User: The target is adenylyl-sulfate kinase from Hyphomicrobiales: MKVLIMGLPNSGKTFLAKKIAEILKVPNINADALRQMCNDWEFSEAGRERQSERMAMIANYENQRNDYVICDFVCPTRKTREIFKAGFVIWMDTSRPCKYPDTIKIFENPKKFDYRVTAFDDADVEKIIIKLLERKNTKIRKS

The starting binder is a nanobody: QVQLQESGGGLVQAGGSLRLSCAASGNTSSINLMGWYRQAPGKEREFVAAILSTGSPLYADSVKGRFTISRDNAKNTVYLQMNSLKPEDTAVYYCASNGQKYWGQGTQVTVSS

The predicted pose of the binder on its target:
Amino acid sequence: MKVLIMGLPNSGKTFLAKKIAEILKVPNINADALRQMCNDWEFSEAGRERQSERMAMIANYENQRNDYVICDFVCPTRKTREIFKAGFVIWMDTSRPCKYPDTIKIFENPKKFDYRVTAFDDADVEKIIIKLLERKNTKIRKS
Amino acid sequence: QVQLQESGGGLVQAGGSLRLSCAASGNTSSINLMGWYRQAPGKEREFVAAILSTGSPLYADSVKGRFTISRDNAKNTVYLQMNSLKPEDTAVYYCASNGQKYWGQGTQVTVSS
Repeated sequence: MKVLIMGLPNSGKTFLAKKIAEILKVPNINADALRQMCNDWEFSEAGRERQSERMAMIANYENQRNDYVICDFVCPTRKTREIFKAGFVIWMDTSRPCKYPDTIKIFENPKKFDYRVTAFDDADVEKIIIKLLERKNTKIRKS
Repeated sequence: QVQLQESGGGLVQAGGSLRLSCAASGNTSSINLMGWYRQAPGKEREFVAAILSTGSPLYADSVKGRFTISRDNAKNTVYLQMNSLKPEDTAVYYCASNGQKYWGQGTQVTVSS
């Protein structure tokens, strides 16, 4: 299962991603680390779509060997989320300030998500873990 | 490498109790989550309960209030106390280390009416 932790910069995505990945002992893929590895810092529409394609490719590779793969990136538009094809979407909808006006302007609030974080605390981590464990079993039951 | 060994399965009447055990060996310090899954005949495997290394328990809604998961850190063993058993609880119960792909071989629990 590819787990997307999406939201504006400085919303707490990386902190949550590290906690979940440590508990589950699974890979944590950070989008900014991937931009640095590829030396690709273009934030145009084409650049965002290209980044989402790279994130999807690496996440699919890791998902062959891991039950969960935690993916930490802004993923700001419906198109970028459609390219990524997450199995579980966590929306970081916190009140933390964002210093990037261009990112705020293009950001499309998701209409489809599995968990929304508004005031991040330790209880969110446990609730998310339960939903991840149940989601895998619930999907099996629906077949 | 981690090895998981389940025990404590058997035949019990509805309303009865069983205690399952899962002993972990090998590189057990790498385990942050241990848990139980079950598979009924002709059905897919489902989540039952898990316990974090902190001791915090997690339960599926279907077993909450009836099952209790606990951990003995000294023995590297996780226990599933199953009370108020129902025929619907009949399954093979598997111990697993979540996110580690380690599974036990399973233990049969049969609840008769």

Where does it sit?

Model: It is modelled against two helical stretches of the target. Binder Asn32 hydrogen-bonds to the backbone of target Glu22 and rests against Lys25. Binder Leu33, Phe47 and Leu58 together cover target Ile129, Ile130 and Leu133, a hydrophobic patch flanked by Glu126 and Glu134. Numbering is sequential along each chain, not an antibody scheme. Every structure and outcome here comes from a prediction model, not from a laboratory measurement.

User: What do S56N and N98F do?

Model: Predicted binding is essentially unchanged, so the starting sequence remains the working design. In CDR2, neither Ser56 nor Asn56 makes a steady contact. In CDR3, Asn98 only grazes target Leu24, while Phe98 lies against target Leu133. That added hydrophobic contact brings the pair no net advantage.

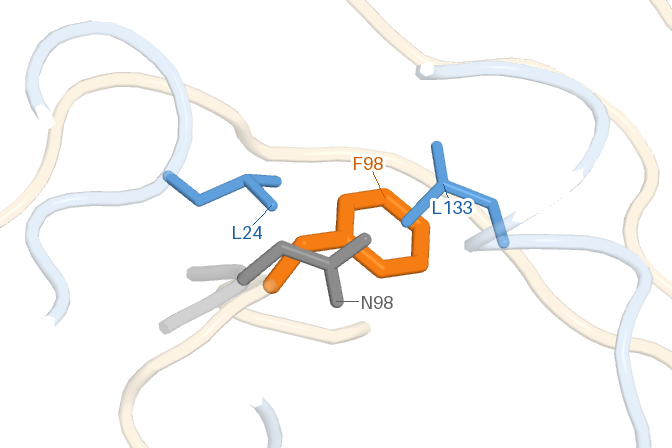
N98F is shown near target Leu24 and Leu133, with the old side chain gray, the new one orange and target residues blue. Each close-up shows one of several predicted models, with close polar atoms joined by dashes; the discussion ignores those that don't recur across predictions.

User: What about G99D and Q100Y in CDR3?

Model: This mutant is a poorer predicted binder. Tyr100 reaches target Leu133, where Gln100 has no stable contact, and position 99 goes from brushing target Leu24 to brushing Asp67. Bringing two carboxylates together, or losing glycine's flexibility, may cost more than the ring provides.

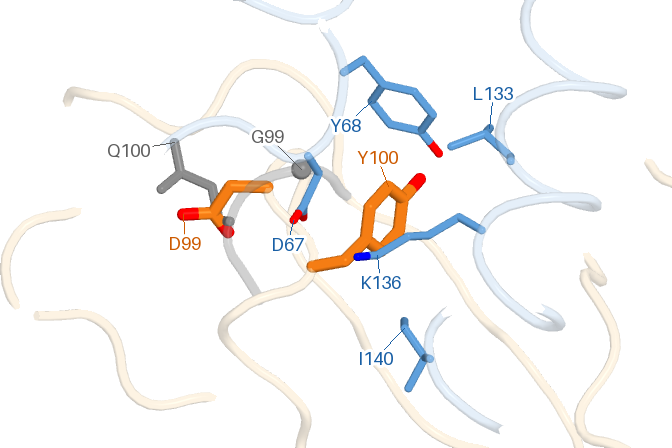
G99D and Q100Y appear near target Asp67, Tyr68 and Leu133, with the old binder overlaid on the new pose.

User: How do N32L and L52G fare?

Model: They are predicted to diminish binding greatly. In the working design, Asn32 in CDR1 bonds to the backbone of target Glu22, and Leu52 in CDR2 skims target Ile23. The mutant cannot be placed reliably, so its contacts are unknown. Leucine's side chain cannot make that hydrogen bond and glycine removes bulk, so either could contribute.

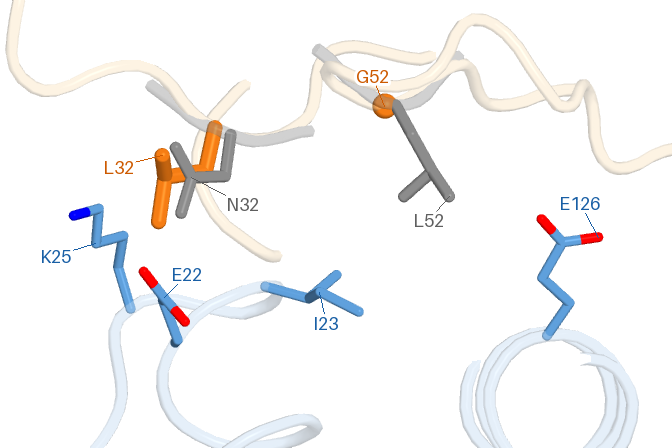
N32L and L52G are overlaid on the earlier pose beside target Glu22, Ile23, Lys25 and Glu126.

User: And A50S with L58E, both in CDR2?

Model: Predicted binding is much weaker, and no dependable pose emerges. Ala50 only just reaches target Leu133, but Leu58 lies across target Glu126, Ile129 and Ile130. A glutamate there would put charge against hydrophobic residues and beside another acid, a plausible penalty, though Ser50 may share the blame.

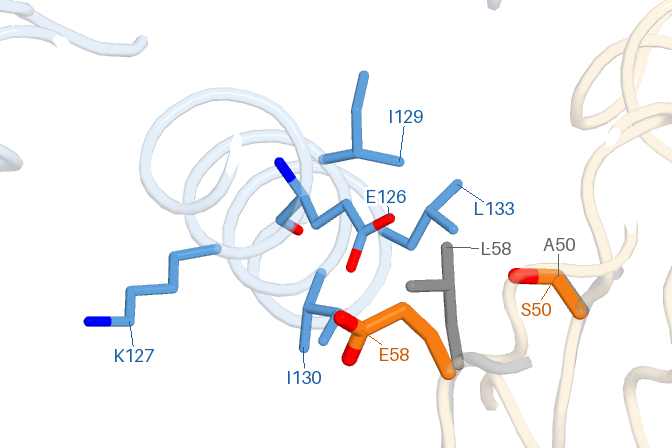
A50S and L58E are overlaid on the earlier pose near target Glu126, Ile129, Ile130 and Leu133.

User: What happens with L58W and N98I?

Model: The predicted effect is positive, and both mutations enter the working design. Trp58 keeps leucine's contacts with target Glu126, Ile129 and Ile130, extends to Leu133 and hydrogen-bonds to Glu126. An indole offers a broad nonpolar face and a hydrogen-bond donor, which seems to suit this patch. Ile98 settles on target Leu133, replacing asparagine's faint touch on Leu24.

The pose also shifts: binder Phe47 gains target Ile130, binder Ala50 meets target Leu133, and binder Gly99 forms a backbone-to-backbone hydrogen bond with target Asp67.

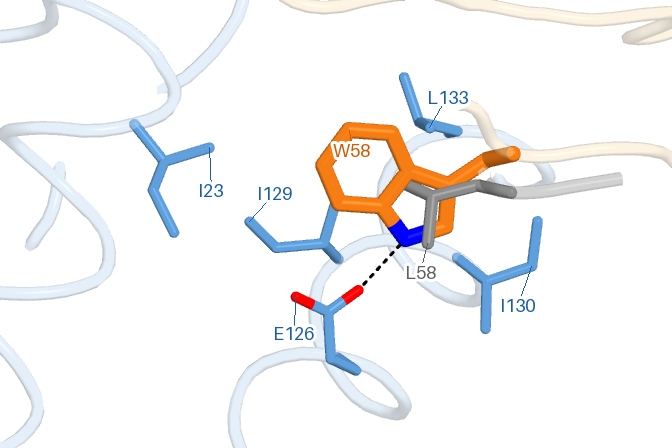
L58W is shown among target Ile23, Glu126, Ile129, Ile130 and Leu133.

User: What if L52F is combined with the reversion I98N?

Model: This mutant is superior by the score and becomes the working design, with Trp58 retained. Where Leu52 merely grazes target Ile23, Phe52 contacts Ile23, Glu126, Ile129 and Ile130, so the ring appears to bridge the two helices. Asn98 gives up isoleucine's contact with target Leu133 and rests on Leu24 and Lys25.

The pose moves again. Binder Asn32 bonds to the backbone of target Glu22 and trades Lys25 for Ile23, while binder Thr54 bonds to target Glu126. Binder Tyr37 and Ala50 lose their respective hydrogen bond and packing with target Leu133.

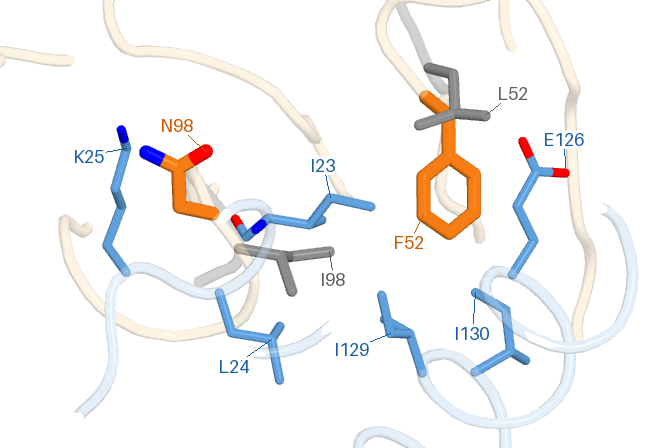
L52F and I98N appear near target Ile23, Leu24, Lys25, Glu126 and Ile130, with the old binder overlaid on the new pose.

User: How about N32Y and T54V?

Model: The result is a far poorer predicted binder. Tyr32 lies against target Glu22, Ile23 and Lys25 but lacks asparagine's bond to the Glu22 backbone. Val54 has no hydroxyl and loses threonine's bond to target Glu126. Binder Asn98 also leaves target Leu24, and binder Lys101 loses a bond to the backbone of target Lys25. Extra packing apparently does not make up for these losses.

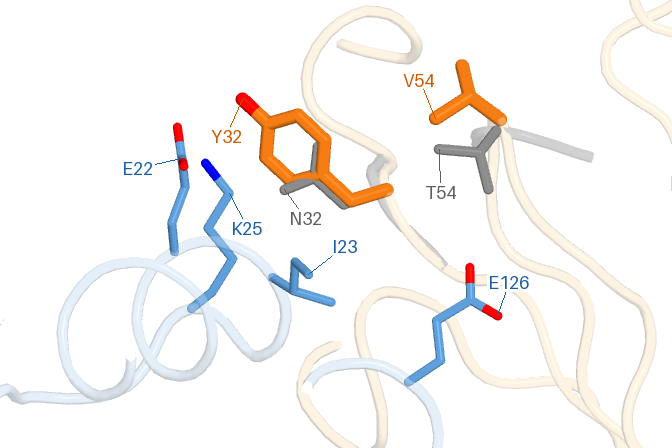
N32Y and T54V are shown with target Glu22, Ile23, Lys25 and Glu126.

User: What do L33Y and G99R give?

Model: The predicted effect is strongly negative. Beforehand, Leu33 in CDR1 sits against target Ile23, and Gly99 lightly touches target Leu24 and Leu133. Larger side chains might crowd these spots, but the mutant's placement is too uncertain to tell.

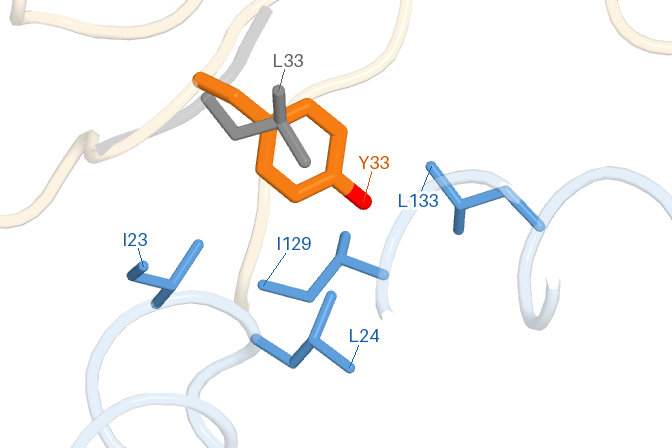
L33Y is overlaid on the earlier pose beside target Ile23, Leu24, Ile129 and Leu133.

User: And F52S with S56M?

Model: Predicted binding is far weaker. Ser52 keeps none of the ring's contacts with either helix, and Met56 only brushes target Glu126, to which Ser56 hydrogen-bonds. The pose shifts, and binder Thr54 and Trp58 lose their bonds to that glutamate too. New contacts, including binder Trp58 with target Ile129, do not appear to compensate.

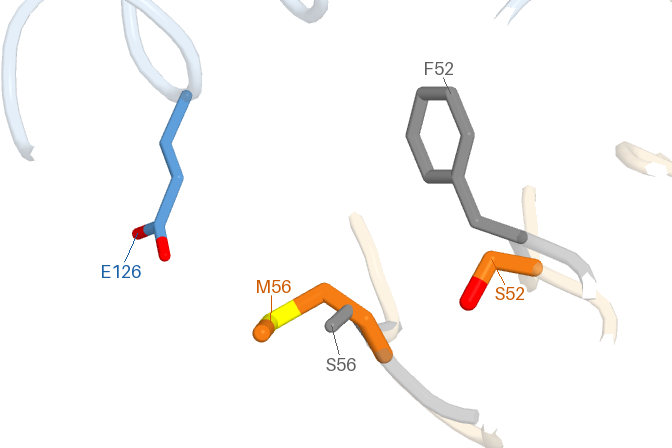
F52S and S56M appear beside target Glu126, with the old binder overlaid on the new pose.

User: What about exchanging rings, with F52Y and W58H?

Model: That mutant is markedly inferior by the score. Tyr52 keeps target Ile23, Glu126 and Ile129 and adds a bond to the Glu126 backbone, but loses Ile130. His58 retains only target Ile130, whereas Trp58 also contacts Lys127 and bonds to Glu126. Binder Thr54 and Lys101 lose their hydrogen bonds to the target as well. The smaller ring at 58 probably covers too little surface, although tyrosine's part cannot be separated.

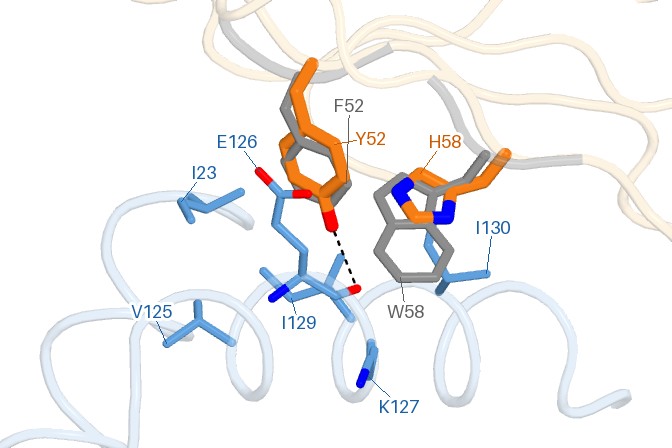
F52Y and W58H are shown with target Ile23, Glu126, Lys127, Ile129 and Ile130.

User: How do T54Y and N98M compare?

Model: They are predicted to diminish binding. Tyr54 preserves threonine's hydrogen bond to target Glu126 and adds packing there. Met98 contacts target Leu133 instead of Leu24 and Lys25, and binder Lys101 loses its bond to the target Lys25 backbone. The cost may lie in loosening CDR3 from that stretch.

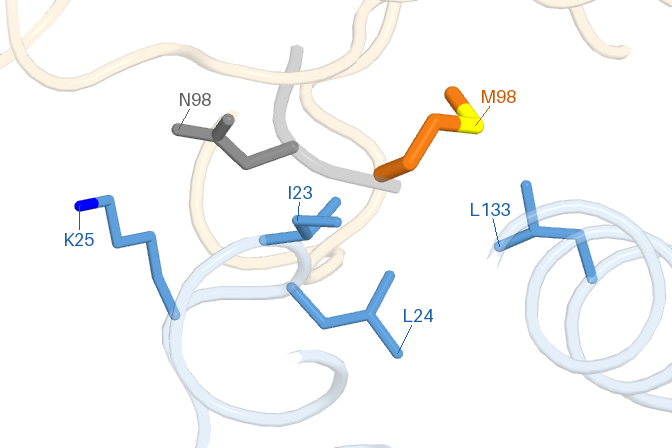
N98M is shown near target Ile23, Leu24, Lys25 and Leu133.

User: What is the effect of M34I and Q100R?

Model: The pair is predicted to boost binding, and both join the working design. Gln100 already touches and hydrogen-bonds to target Tyr68. Arg100 does the same, while adding a salt bridge to target Asp67, packing against Leu133 and a bond to its backbone. A long side chain with a positive tip seems well matched to these partners, although binder Lys101 loses its bond to target Lys25. Neither Met34 nor Ile34 in CDR1 makes a steady contact, so arginine is the likelier cause, but an indirect effect of Ile34 remains possible.

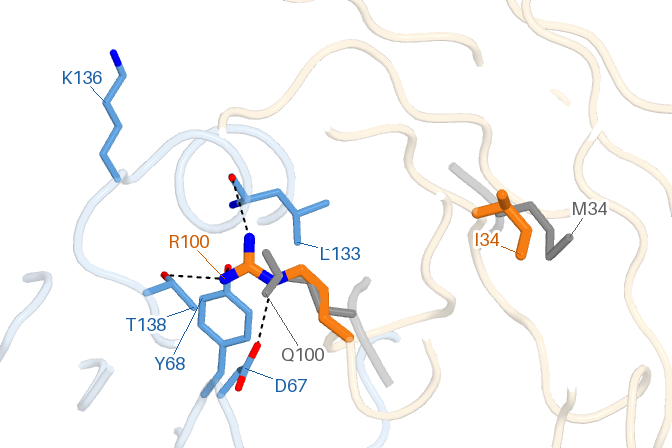
M34I and Q100R are shown with target Asp67, Tyr68 and Leu133.

User: What about F52I and K101P?

Model: This is a much poorer predicted binder, with no trustworthy pose. Branched isoleucine may fail to span target Ile23, Ile129 and Ile130 as Phe52 does. Lys101 has no steady contact at this stage, but proline could distort the CDR3 backbone next to Arg100.

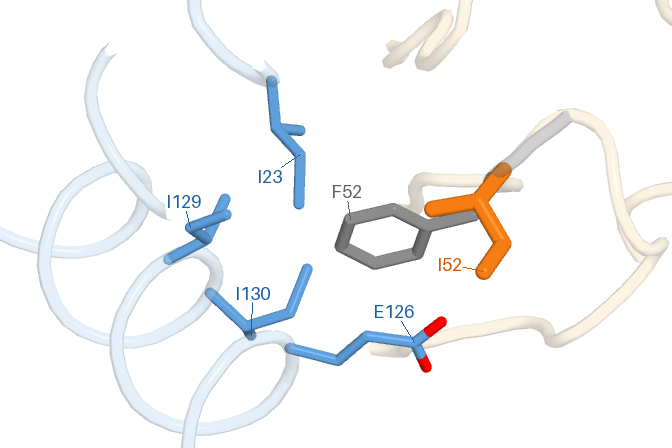
F52I is overlaid on the earlier pose among target Ile23, Glu126, Ile129 and Ile130.

User: And N98K with R100S?

Model: The predicted effect is large and negative. Lys98 keeps asparagine's contact with target Lys25 but not Leu24. Ser100 scarcely reaches target Asp67, and arginine's salt bridge and its bonds to target Tyr68 and Leu133 are gone. A positive charge at 98 does not seem to substitute for arginine at 100.

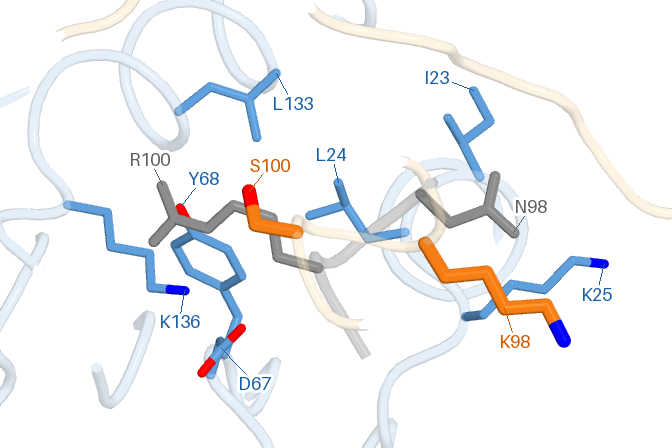
N98K and R100S are shown near target Leu24, Lys25, Asp67, Tyr68 and Leu133.

User: What do F52L and G99N do?

Model: They are predicted to diminish binding sharply. Asn99 keeps glycine's backbone-to-backbone bond with target Leu24 and adds contact with Val26. Leu52, however, only skims target Ile23 instead of bridging the helices. Binder Ser56 and Trp58 lose their bonds to target Glu126, and Trp58 leaves target Lys127, suggesting that Phe52 helps position its CDR2 neighbors.

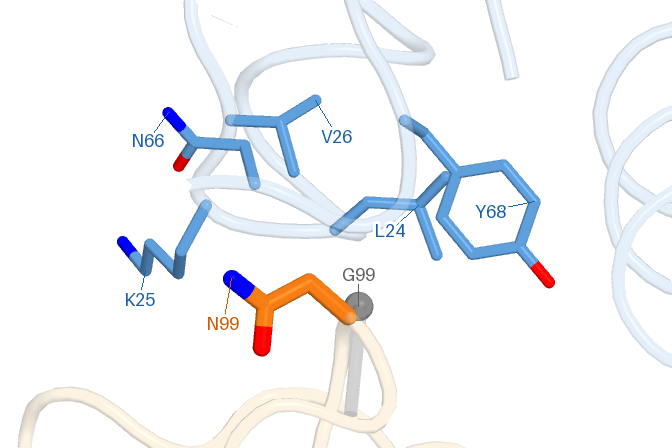
G99N is shown beside target Leu24, Lys25, Val26 and Tyr68.

User: How does N32G with Y59F fare?

Model: It is far inferior by the score. Asn32 bonds to the backbones of target Glu22 and Ile23, while Gly32 hardly touches Ile23. In CDR2, Tyr59 has a marginal contact with target Glu134, and Phe59 has no steady one. The lost hydrogen bonds are the more evident explanation.

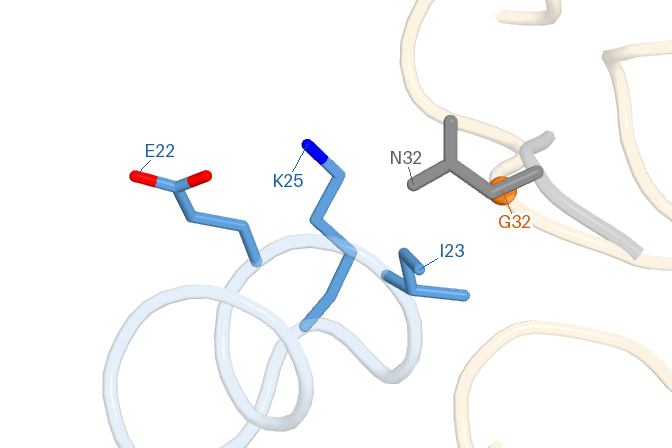
N32G is shown with target Glu22, Ile23 and Lys25.

User: What about the reversions W58L and R100Q?

Model: Predicted binding is much weaker, and the mutant has no reliable placement. It removes the indole that bonds to target Glu126 and the charge that pairs with target Asp67. Leucine and glutamine both occur in the starting design, so their fit may depend on the surrounding sequence.

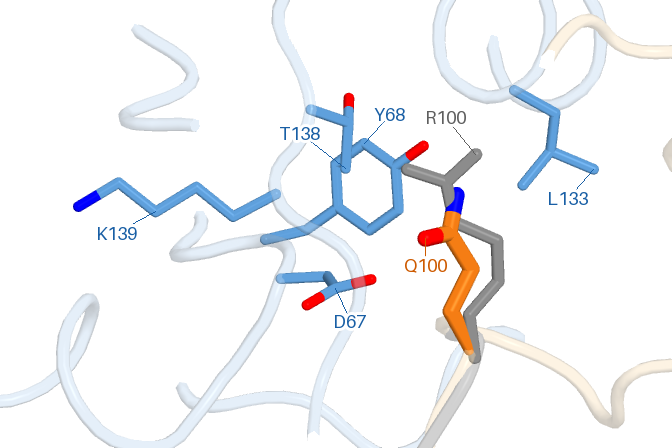
R100Q is overlaid on the earlier pose near target Asp67, Tyr68 and Leu133.

User: Which design is best overall?

Model: It is the working design carrying M34I, L52F, L58W and Q100R, a far better predicted binder than the start, with a confidently modelled interface: QVQLQESGGGLVQAGGSLRLSCAASGNTSSINLIGWYRQAPGKEREFVAAIFSTGSPWYADSVKGRFTISRDNAKNTVYLQMNSLKPEDTAVYYCASNGRKYWGQGTQVTVSS

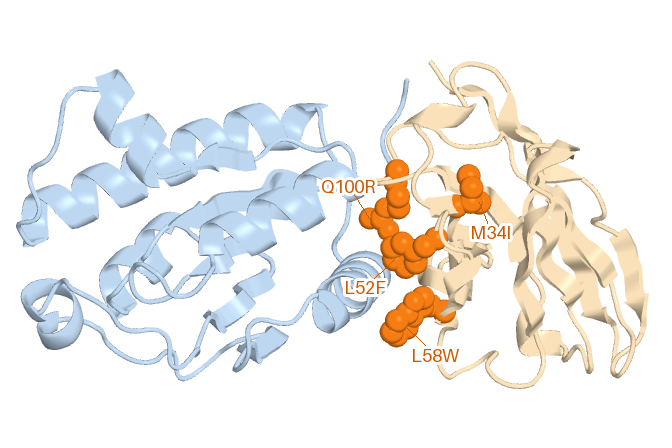
The final complex is shown with the target pale blue, the binder pale orange and side chains that differ from the start as orange spheres.

User: What does this target want from a binder?

Model: The predictions favor aromatic coverage from CDR2: phenylalanine at 52 to bridge target Ile23, Ile129 and Ile130, and tryptophan at 58 to cover Ile130 and, along with binder Ser56, hydrogen-bond to target Glu126. Framework Phe47 adds packing on target Ile130, Leu133 and Glu134, and framework Arg45 on target Ile140.

Around that core, they favor well-placed polar groups: binder Asn32 for the backbone of target Glu22 and Ile23, binder Asn98 and Gly99 along target Leu24 and Lys25, and binder Arg100 for target Asp67, Tyr68 and Leu133.

They disfavor mutants that shrink the residues at 52, 58 or 100, replace Asn32, enlarge Gly99, or put acids near target Glu126 or Asp67. Because the mutations come in pairs, each single-position preference is an inference.